A tryptophan on a helix is the most distinctive residue of this site, where it keeps company with a second tryptophan and a scatter of charged side chains. The target is a WXG100 family type VII secretion target from Nocardia, possibly just one domain of it, and the binder is a nanobody. All structures and binding effects described here come from computation, not experiment.

Target sequence: MSTADDLRQELHALSLERSRLRQIDVVLTDMLDAASAVQRSKGYVNDAAEREKLRHWDEVHASVWNEQWAASDRERDTFDRYFVESTAEARRRIASQSREVREISARVERSR

Starting nanobody: QVQLVESGGGVVQTGDSLMLSCTVSGHTFSFYPAGWFRQTPRKQREFVAAIRPFSGSAIYGNSVKGRFTVSRDNAKNMVYLRMNSLKPEDTAVYFCAVIGPPFAPYLRESSVAYWGQGTQVTVSS

This is the structural model for those sequences.
């Protein structure tokens, strides 16, 4: 299994994690919008229990958002590495094929 | 009517610190994420930082993480941006922003409900 194959597998896993985090983000965003809309209509939050719920879920959403940033950075870095490794493998393959062709050509010339 | 007014911009030297302020008037600021974007002449507005309304958690763009700090004072309806270790690359017009419904990712300018007029920051080498 090549280094490029390992990086491709990591990219797939990161893509799945990005999708999972986005789905959680959507749900949390909708929940926070709904909760804050009620409080906005009142002009303030005067219930300590409700303030703590908003603070808690806002904090959870912030942590999901930070994970999305981290996952996006890791995905970009992994793709850059994958691009370098797959390009190097392609160059090695081309060089090997070129040597094989020259070797065959030289053999043909000697048998003439 | 909602108005955002930035202040604190100016010309500084590489390595200096600067603090921007934004006064938000005309609505219940304390329920909305708020933050900062910046724009250079040839580029779209770039996300700089945002701060959440209830937890106070902050999120930063990669180019400013570790150097900039966003904060808010809900009692004063203020948003701040403390900029340390300034570089020429930080030269831009800085915009205060309130992010509104739908509650969406902070990284896109399309999520901004209200913009300030902008304040120029110029970092000399």
């Amino acid at each position: 299994m090549s280094t490029a194959d390992d990086l491709r597998q990591e990219l797939h896993a990161l893509s799945l994690e990005r999708s999972r985090l986005r789905q959680i983000d959507v749900v949390l965003t909708d929940m926070l919008d709904a909760a804050s809309a009620v409080q906005r209509s009142k002009g303030y939050v005067n219930d300590a229990a409700e303030r703590e719920k908003l603070r808690h879920w806002d904090e959870v959403h912030a942590s999901v958002w930070n994970e999305q940033w981290a996952a996006s950075d890791r995905e970009r870095d992994t793709f850059d590495r994958y691009f370098v490794e797959s390009t190097a493998e392609a160059r090695r393959r081309i060089a090997s094929q070129s040597r094989e062709v020259r070797e065959i050509s030289a053999r043909v010339e000697r048998s003439r | 009517q909602v108005q955002l007014v930035e202040s604190g911009g100016g010309v500084v030297q590489t390595g200096d610190s600067l603090m921007l302020s934004c006064t938000v008037s005309g609505h219940t600021f304390s329920f909305y994420p708020a933050g900062w974007f910046r724009q250079t002449p040839r580029k779209q507005r770039e996300f700089v930082a945002a701060i959440r309304p209830f937890s106070g958690s902050a999120i930063y763009g990669n180019s400013v993480k570790g150097r900039f700090t966003v904060s808010r004072d809900n009692a004063k309806n203020m948003v701040y941006l403390r900029m340390n270790s300034l570089k020429p690359e930080d030269t831009a017009v800085y915009f205060c922003a309130v992010i509104g419904p739908p509650f969406a990712p902070y990284l896109r300018e399309s999520s901004v409900a209200y913009w300030g007029q902008g304040t120029q920051v110029t970092v000399s080498s």

Residues are numbered sequentially along each chain, not by an antibody scheme. Swaps are always in the binder, and each variant is compared with the baseline, the best design up to that point.

## Variant 1: positions 103 and 106

With F103I and Y106G in CDR3, predicted affinity rises. Binder Phe103 offers a backbone hydrogen bond to target Asp33, whereas isoleucine rests against target Thr29 and Asp33. Binder Tyr106 only grazes target Trp65, while glycine makes a backbone hydrogen bond to target Asp25. Binder Pro105 also gains target Asp25 and Val26, so shedding two rings may let the loop settle against this helix. Both swaps enter the baseline.

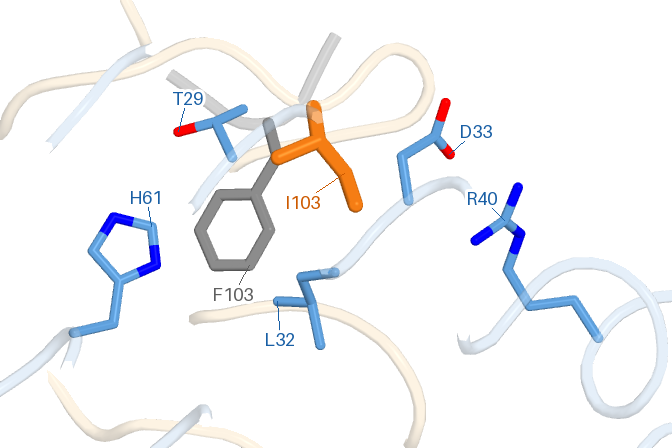
F103I near target Thr29, Leu32 and Asp33, with the old side chain gray, the new one orange and target residues blue. Throughout, dashed lines are the polar contacts of just the one model drawn; the discussion ignores those that don't recur across predictions.

## Variant 2: positions 54 and 107

F54D in CDR2 and L107I in CDR3 are strongly disfavored by the calculation, which finds no reliable pose. In the baseline, binder Phe54 lies against target Leu32, Leu54 and Asp58, and binder Leu107 against target Trp65 and Trp69. Aspartate would put a negative charge beside leucines and another aspartate, a plausible cause, though isoleucine's different branching could also matter.

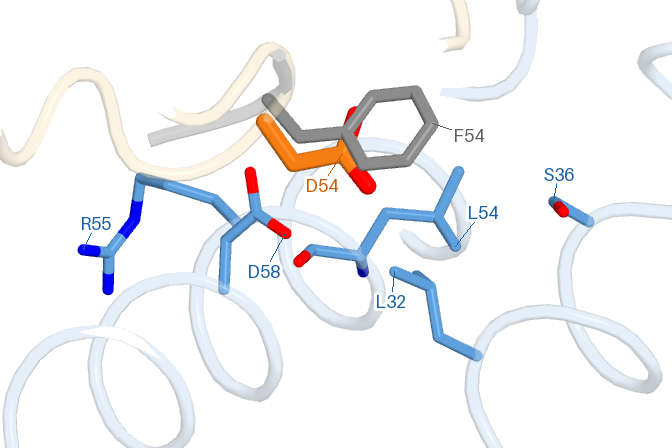
F54D laid onto the baseline pose, near target Leu32, Leu54 and Asp58.

## Variant 3: positions 32, 52 and 105

Y32N, R52G and P105R, one in each CDR, leave predicted affinity far lower, with no dependable pose. Binder Arg52 forms a salt bridge with target Asp58 and a hydrogen bond with His61, neither of which a glycine can reproduce. Binder Tyr32's hydrogen bond to target Arg40 and binder Pro105's fit against target Asp25, Val26 and Thr29 are disturbed too, so blame cannot be divided.

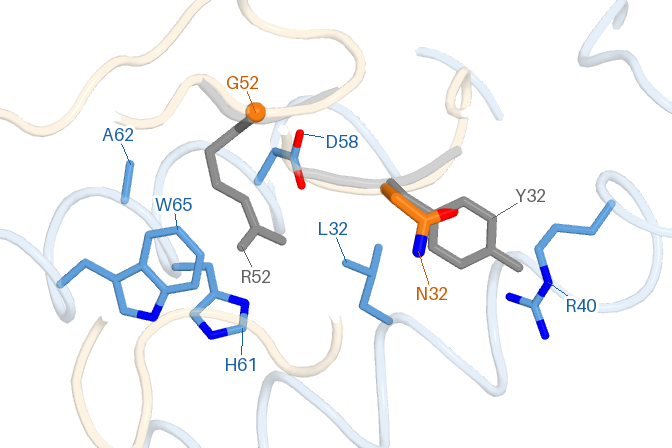
R52G and Y32N laid onto the baseline pose, near target Arg40, Asp58, His61 and Trp65.

## Variant 4: positions 54 and 57

The CDR2 pair F54Q and S57N is much less likely to bind, by the model, and no trustworthy complex emerges. Binder Ser57 only brushes target Glu59 and Ala62, making the loss of binder Phe54 the likelier cause. Glutamine is uncharged but still polar, and probably covers the target's leucines poorly.

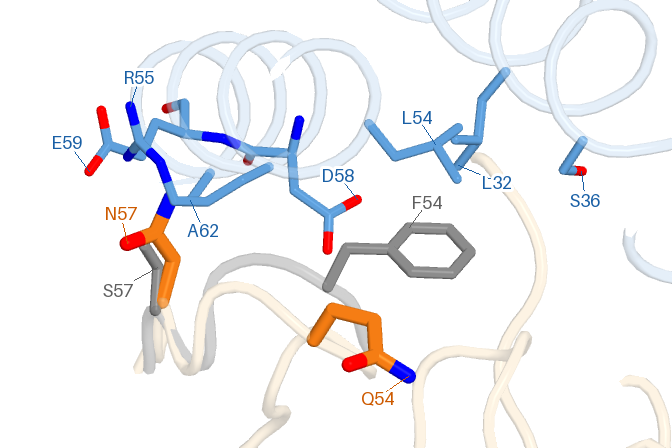
F54Q and S57N laid onto the baseline pose, near target Leu54, Asp58, Glu59 and Ala62.

## Variant 5: positions 31, 54 and 58

After F31W in CDR1 and F54W and A58P in CDR2, predicted affinity falls steeply and the pose is unresolved. Binder Phe31 lies along target Gln39, Arg40 and Gly43 through Val45. Tryptophan may be too large there or at binder position 54. Alternatively, proline may distort the backbone at binder Ala58, which scarcely reaches target Asn66.

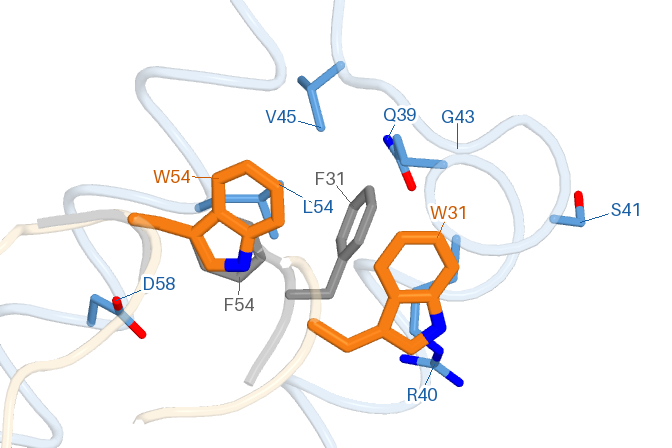
F31W and F54W laid onto the baseline pose, near target Gln39, Arg40, Leu54 and Asp58.

## Variant 6: positions 31, 102 and 103

F31Y in CDR1, with P102G and I103K in CDR3, is favored by the calculation. Binder Tyr31 keeps target Gln39 and Arg40, leaves Gly43 through Val45, and adds a backbone hydrogen bond to Ser36. Binder Pro102 has no lasting contact, but glycine hydrogen-bonds through its backbone to target Asp33, perhaps helped by its flexibility and the amide hydrogen that proline lacks. Binder Lys103 gives up isoleucine's packing, and binder Tyr32 moves from target Arg40 to Ser36. All three swaps carry forward.

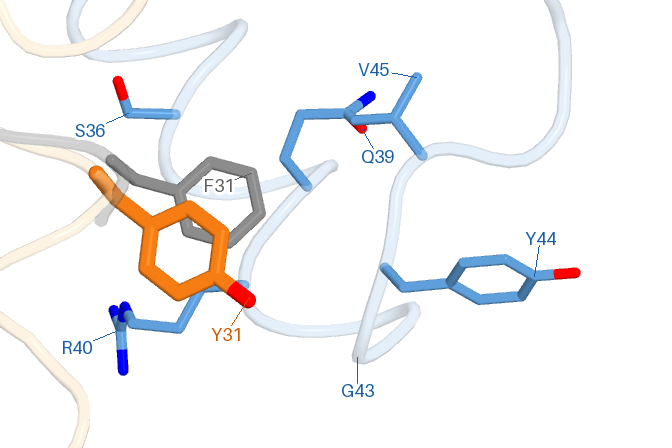
F31Y near target Ser36, Gln39 and Arg40.

## Variant 7: positions 31, 57 and 99

Predicted affinity is far lower with Y31F, S57T and I99A, spread across the three CDRs. Binder Phe31 still touches target Ser36, Gln39 and Arg40, but without the backbone hydrogen bond. Binder Thr57 meets target Ala62, while binder Ala99 loses isoleucine's faint contact with target Trp65. These modest changes do not readily explain so large a drop.

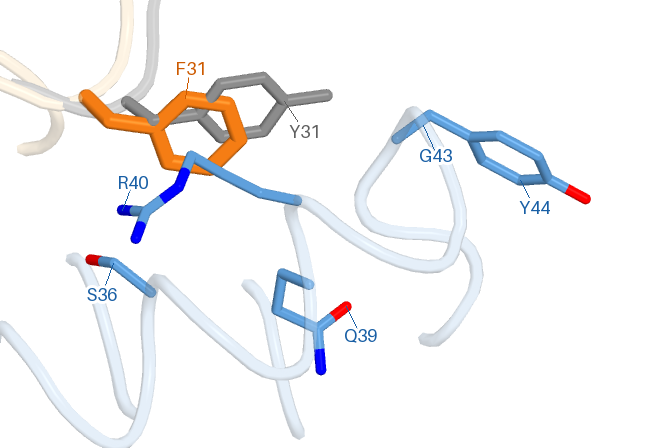
Y31F near target Ser36, Gln39 and Arg40.

## Variant 8: positions 32, 55 and 59

Y32T in CDR1 with S55Q and I59T in CDR2 is heavily disfavored by the calculation, and no convincing pose remains. Binder Ser55 hydrogen-bonds to target Asp58 through both backbone and side chain, an arrangement the longer glutamine may not fit. The threonines also reduce the surface that binder Tyr32 offers target Ser36 and that binder Ile59 offers target Ala62, Trp65 and Asn66.

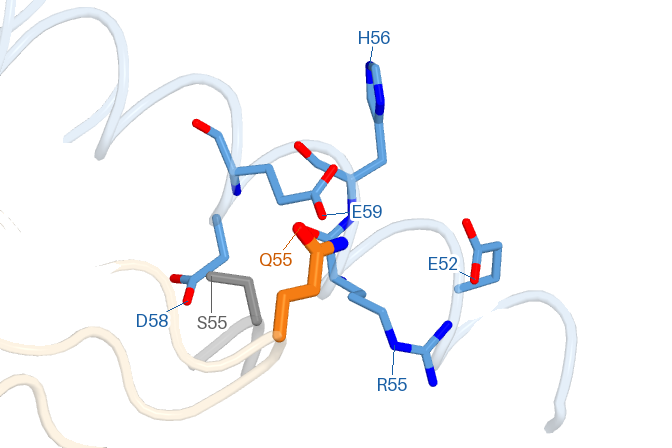
S55Q laid onto the baseline pose, near target Arg55, Asp58 and Glu59.

## Variant 9: positions 28, 31 and 106

T28I and Y31L in CDR1, plus G106Y in CDR3, make the nanobody far less likely to bind, by the model, with no settled pose. Binder Thr28 has no regular contact to lose. Leucine removes the ring beside target Gln39 and Arg40, and tyrosine restores bulk where binder Gly106 approaches target Asp25 with its backbone. Either could be costly.

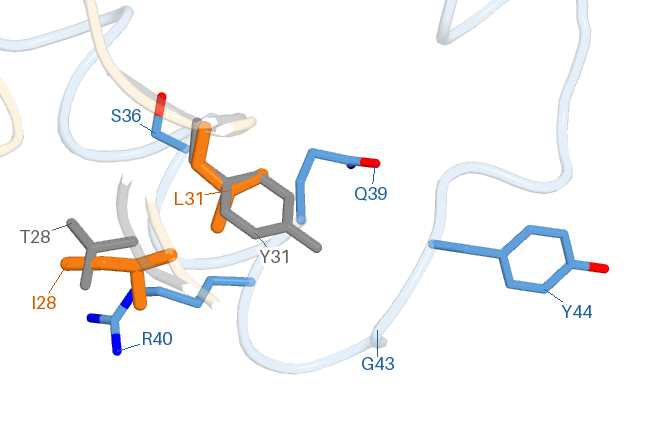
Y31L and T28I laid onto the baseline pose, near target Ser36, Gln39 and Arg40.

## Variant 10: positions 31, 59 and 105

With Y31F in CDR1, I59F in CDR2 and P105D in CDR3, predicted affinity is higher. Binder Asp105 trades proline's packing for a salt bridge to target Arg22 and a backbone hydrogen bond to Asp25. Binder Phe59 meets target Ala62, Trp65 and Asn66, as isoleucine does, but with a broader face. Binder Phe31 now sits among target Ala35, Ser36, Gln39 and Leu54, and binder Tyr32 gains target Leu32 and a hydrogen bond to Asp33.

Y31F also appears in variant 7, so its partners probably matter, though none is tested alone. All three swaps join the baseline.

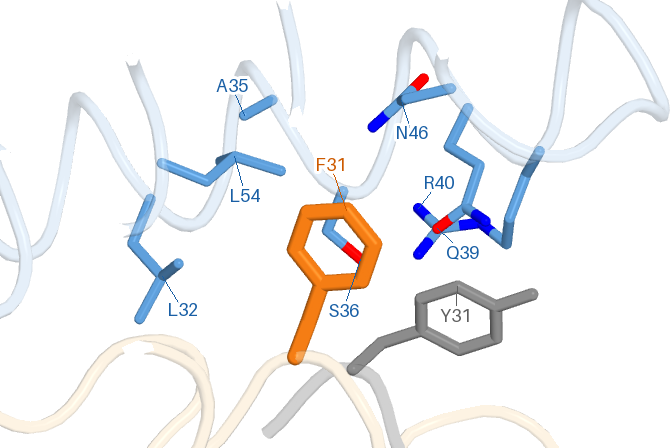
Y31F near target Ala35, Ser36, Gln39 and Leu54.

## Variant 11: positions 52, 57 and 102

Predicted affinity falls sharply with R52S and S57Y in CDR2 and G102S in CDR3. Binder Ser52 hydrogen-bonds to target Asp58, but lacks arginine's charge and its reach to target His61, Ala62 and Trp65. Binder Ser102 loses the backbone bond to target Asp33. A new hydrogen bond from binder Tyr57 to target Asn66 apparently cannot compensate.

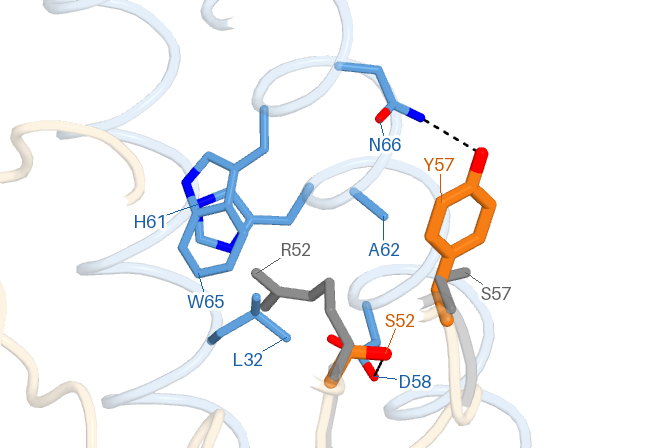
R52S and S57Y near target Asp58, His61, Trp65 and Asn66.

## Variant 12: positions 32, 50 and 106

The calculation strongly disfavors Y32V, A50V and G106A, one per CDR. Binder Val32 loses tyrosine's hold on target Leu32, Asp33 and Ser36. Binder Val50 and Ala106 both pack against target Trp65, but the backbone bond from binder position 106 to target Asp25 disappears. Extra nonpolar contact with the tryptophan seems a poor exchange for those losses.

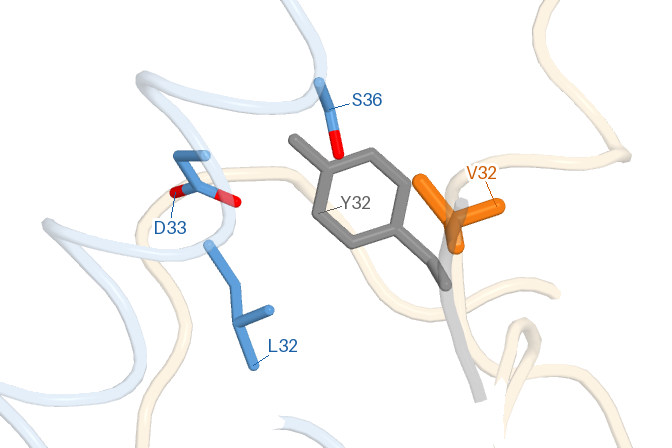
Y32V near target Leu32, Asp33 and Ser36.

## Variant 13: positions 32, 55 and 57

Y32G in CDR1 with S55D and S57N in CDR2 gives much lower predicted affinity and no credible pose. Glycine strips away the binder's Tyr32 ring. Aspartate replaces the hydroxyl of binder Ser55 with a negative charge next to target Asp58 and Glu59, where repulsion is likely. Binder Ser57, just skimming target Ala62, has little contact to lose.

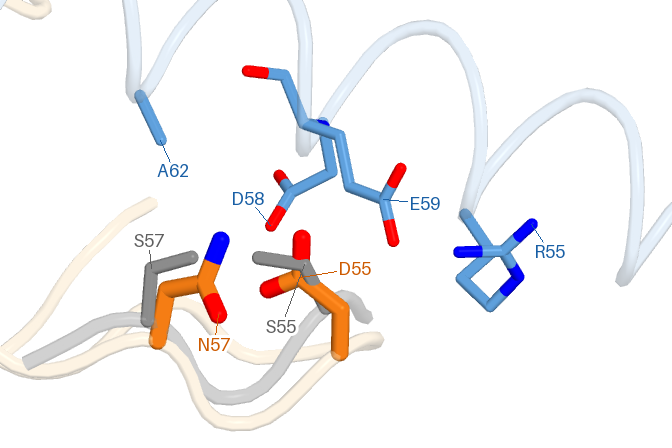
S55D and S57N laid onto the baseline pose, near target Asp58, Glu59 and Ala62.

## Variant 14: positions 59 and 105

A nanobody carrying F59V in CDR2 and D105N in CDR3 is much less likely to bind, by the model. Binder Val59 still reaches target Ala62, Trp65 and Asn66, with a smaller surface. Binder Asn105 turns the salt bridge with target Arg22 into a neutral hydrogen bond and loses the backbone bond to Asp25. The result suggests that size at 59, charge at 105, or both help this baseline.

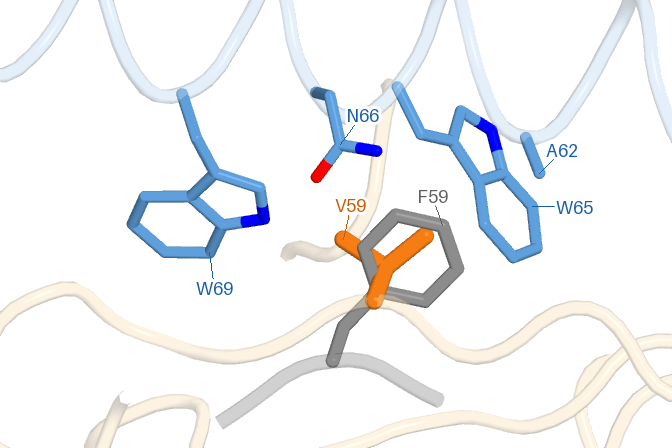
F59V near target Ala62, Trp65, Asn66 and Trp69.

## Variant 15: positions 32, 103 and 104

Y32P in CDR1 with K103T and A104F in CDR3 makes predicted affinity fall, and the pose shifts. Binder Ala104 nestles against target Asp25, Val26 and Thr29, with a backbone bond to Arg22. Phenylalanine, perhaps too large for that spot, lies against target Trp65 and Gln68 instead. Neither binder Pro32 nor Thr103 keeps a stable contact.

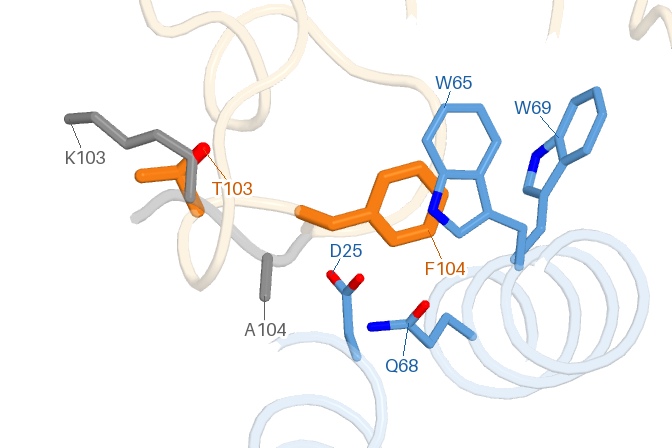
A104F and K103T near target Asp25, Trp65 and Gln68, with the old binder laid onto the new pose.

## Variant 16: positions 32, 99 and 108

For Y32L in CDR1 with I99L and R108W in CDR3, predicted affinity is far lower. Binder Trp108 removes arginine's like-charge approach to target Arg18 and touches target Gln68 and Ser72, while binder Leu99 keeps target Trp65. Binder Leu32, however, loses the tyrosine's packing and its hydrogen bond to target Asp33. That is the clearest suspect, hinting that hydrophobicity alone is not enough there.

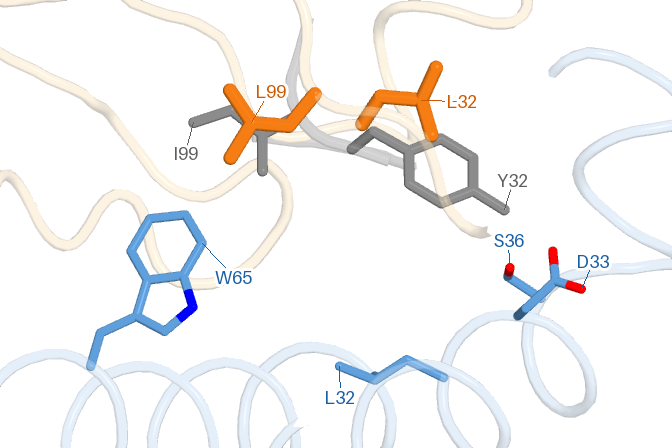
Y32L and I99L near target Leu32, Asp33, Ser36 and Trp65.

## Variant 17: positions 31, 50 and 52

F31H in CDR1 with A50V and R52K in CDR2 is strongly disfavored by the calculation. Binder Lys52 reproduces arginine's contacts, salt bridge included, and binder Val50 packs against target Trp65. The visible change is in CDR1: binder His31 leaves phenylalanine's largely nonpolar niche to hydrogen-bond with target Arg40, and binder Tyr32 loses target Leu32 and Asp33. That rearrangement may account for the drop, though lysine is not cleared.

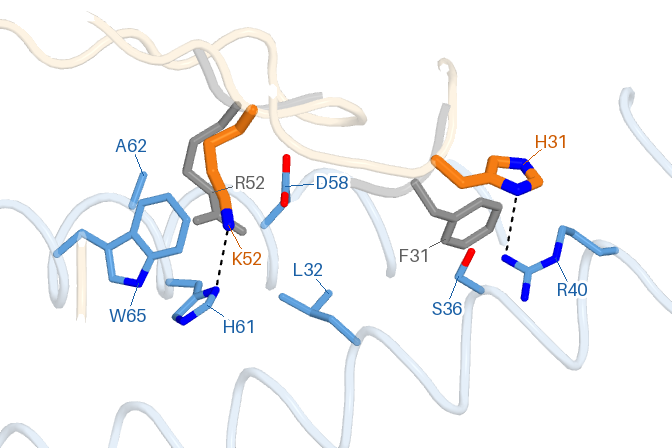
R52K and F31H near target Arg40, Asp58, His61 and Trp65.

## Variant 18: positions 103, 104 and 108

The CDR3 swaps K103F, A104G and R108N cause a large fall in predicted affinity. Binder Gly104 loses alanine's snug fit against target Asp25, Val26 and Thr29 and its backbone bond to Arg22, so even a methyl group may count here. Binder Phe103 is as marginal as the lysine it replaces. Binder Asn108 relieves the like-charge pairing with target Arg18 but adds no contact.

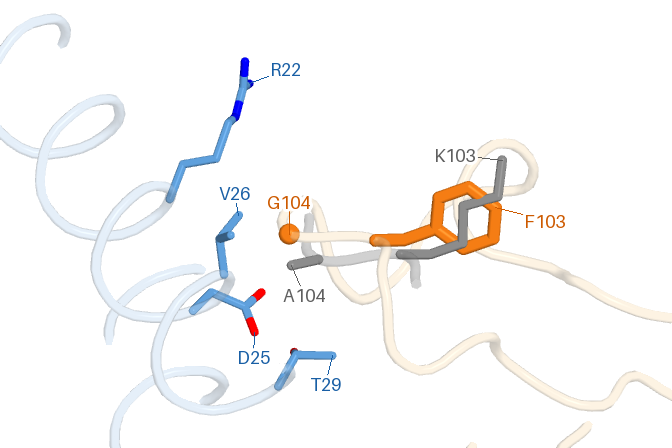
A104G and K103F near target Arg22, Asp25, Val26 and Thr29.

## Variant 19: positions 54 and 103

With F54M in CDR2 and K103Y in CDR3, the design is far less likely to bind, by the model. Binder Met54 keeps phenylalanine's contacts with target Leu54, Arg55 and Asp58, and binder Tyr103 hardly meets target Asp25. These local contacts do not explain the drop, although binder Tyr32 does slip off target Leu32 and Ser36.

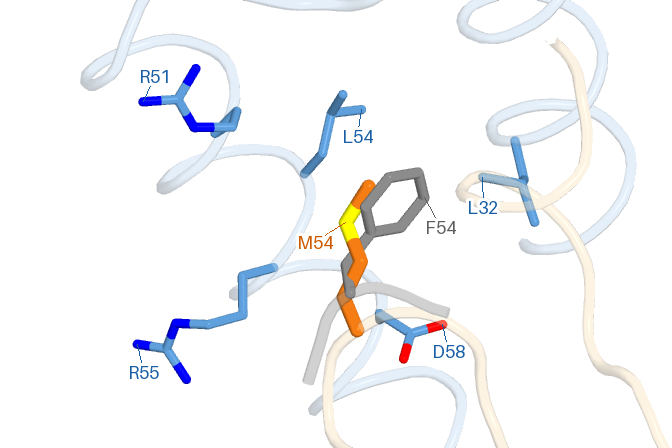
F54M near target Leu54, Arg55 and Asp58.

## The resulting design

The best design overall is variant 10. Relative to the start it carries I59F, P102G, F103K, P105D and Y106G, with position 31 back at phenylalanine. Its predicted affinity is far higher than the starting nanobody's, and its interface is modelled with confidence.

Final nanobody: QVQLVESGGGVVQTGDSLMLSCTVSGHTFSFYPAGWFRQTPRKQREFVAAIRPFSGSAFYGNSVKGRFTVSRDNAKNMVYLRMNSLKPEDTAVYFCAVIGPGKADGLRESSVAYWGQGTQVTVSS

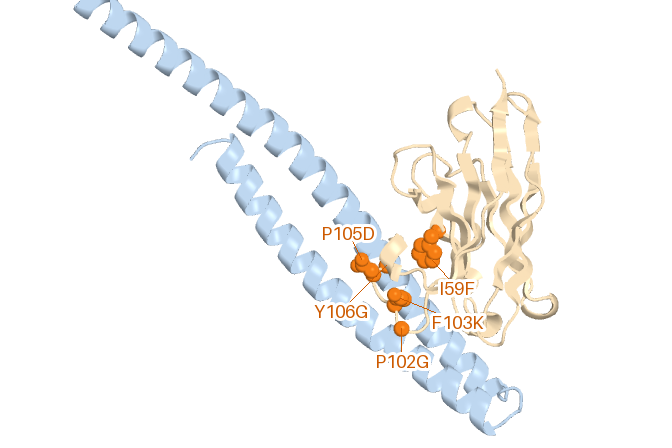
The final complex, with the target pale blue, the binder pale orange and side chains that differ from the start as orange spheres.

## What this target wants

Because every variant combines swaps, these preferences are inferences. Around target Asp58, the predictions favor binder Arg52 for a salt bridge, a small hydroxyl at binder position 55 for hydrogen bonding, and binder Phe54 against target Leu54. Target Trp65 and Trp69 suit a nonpolar cover, supplied by binder Phe47, Phe59, Ile99 and Leu107.

Along target Arg22 to Asp33, the predictions favor a compact CDR3 that can make backbone hydrogen bonds: binder glycines at 102 and 106, alanine at 104, and an aspartate at 105 to pair with target Arg22. In CDR1 they favor phenylalanine or tyrosine at 31, near target Ser36 and Gln39, and tyrosine at 32, which both packs and hydrogen-bonds to target Asp33.

They weigh against acidic binder residues beside target Asp58, a shortened side chain at binder 52, valine or threonine at 59, extra bulk at 104 or 106, and every replacement tried for binder Tyr32 or Phe54.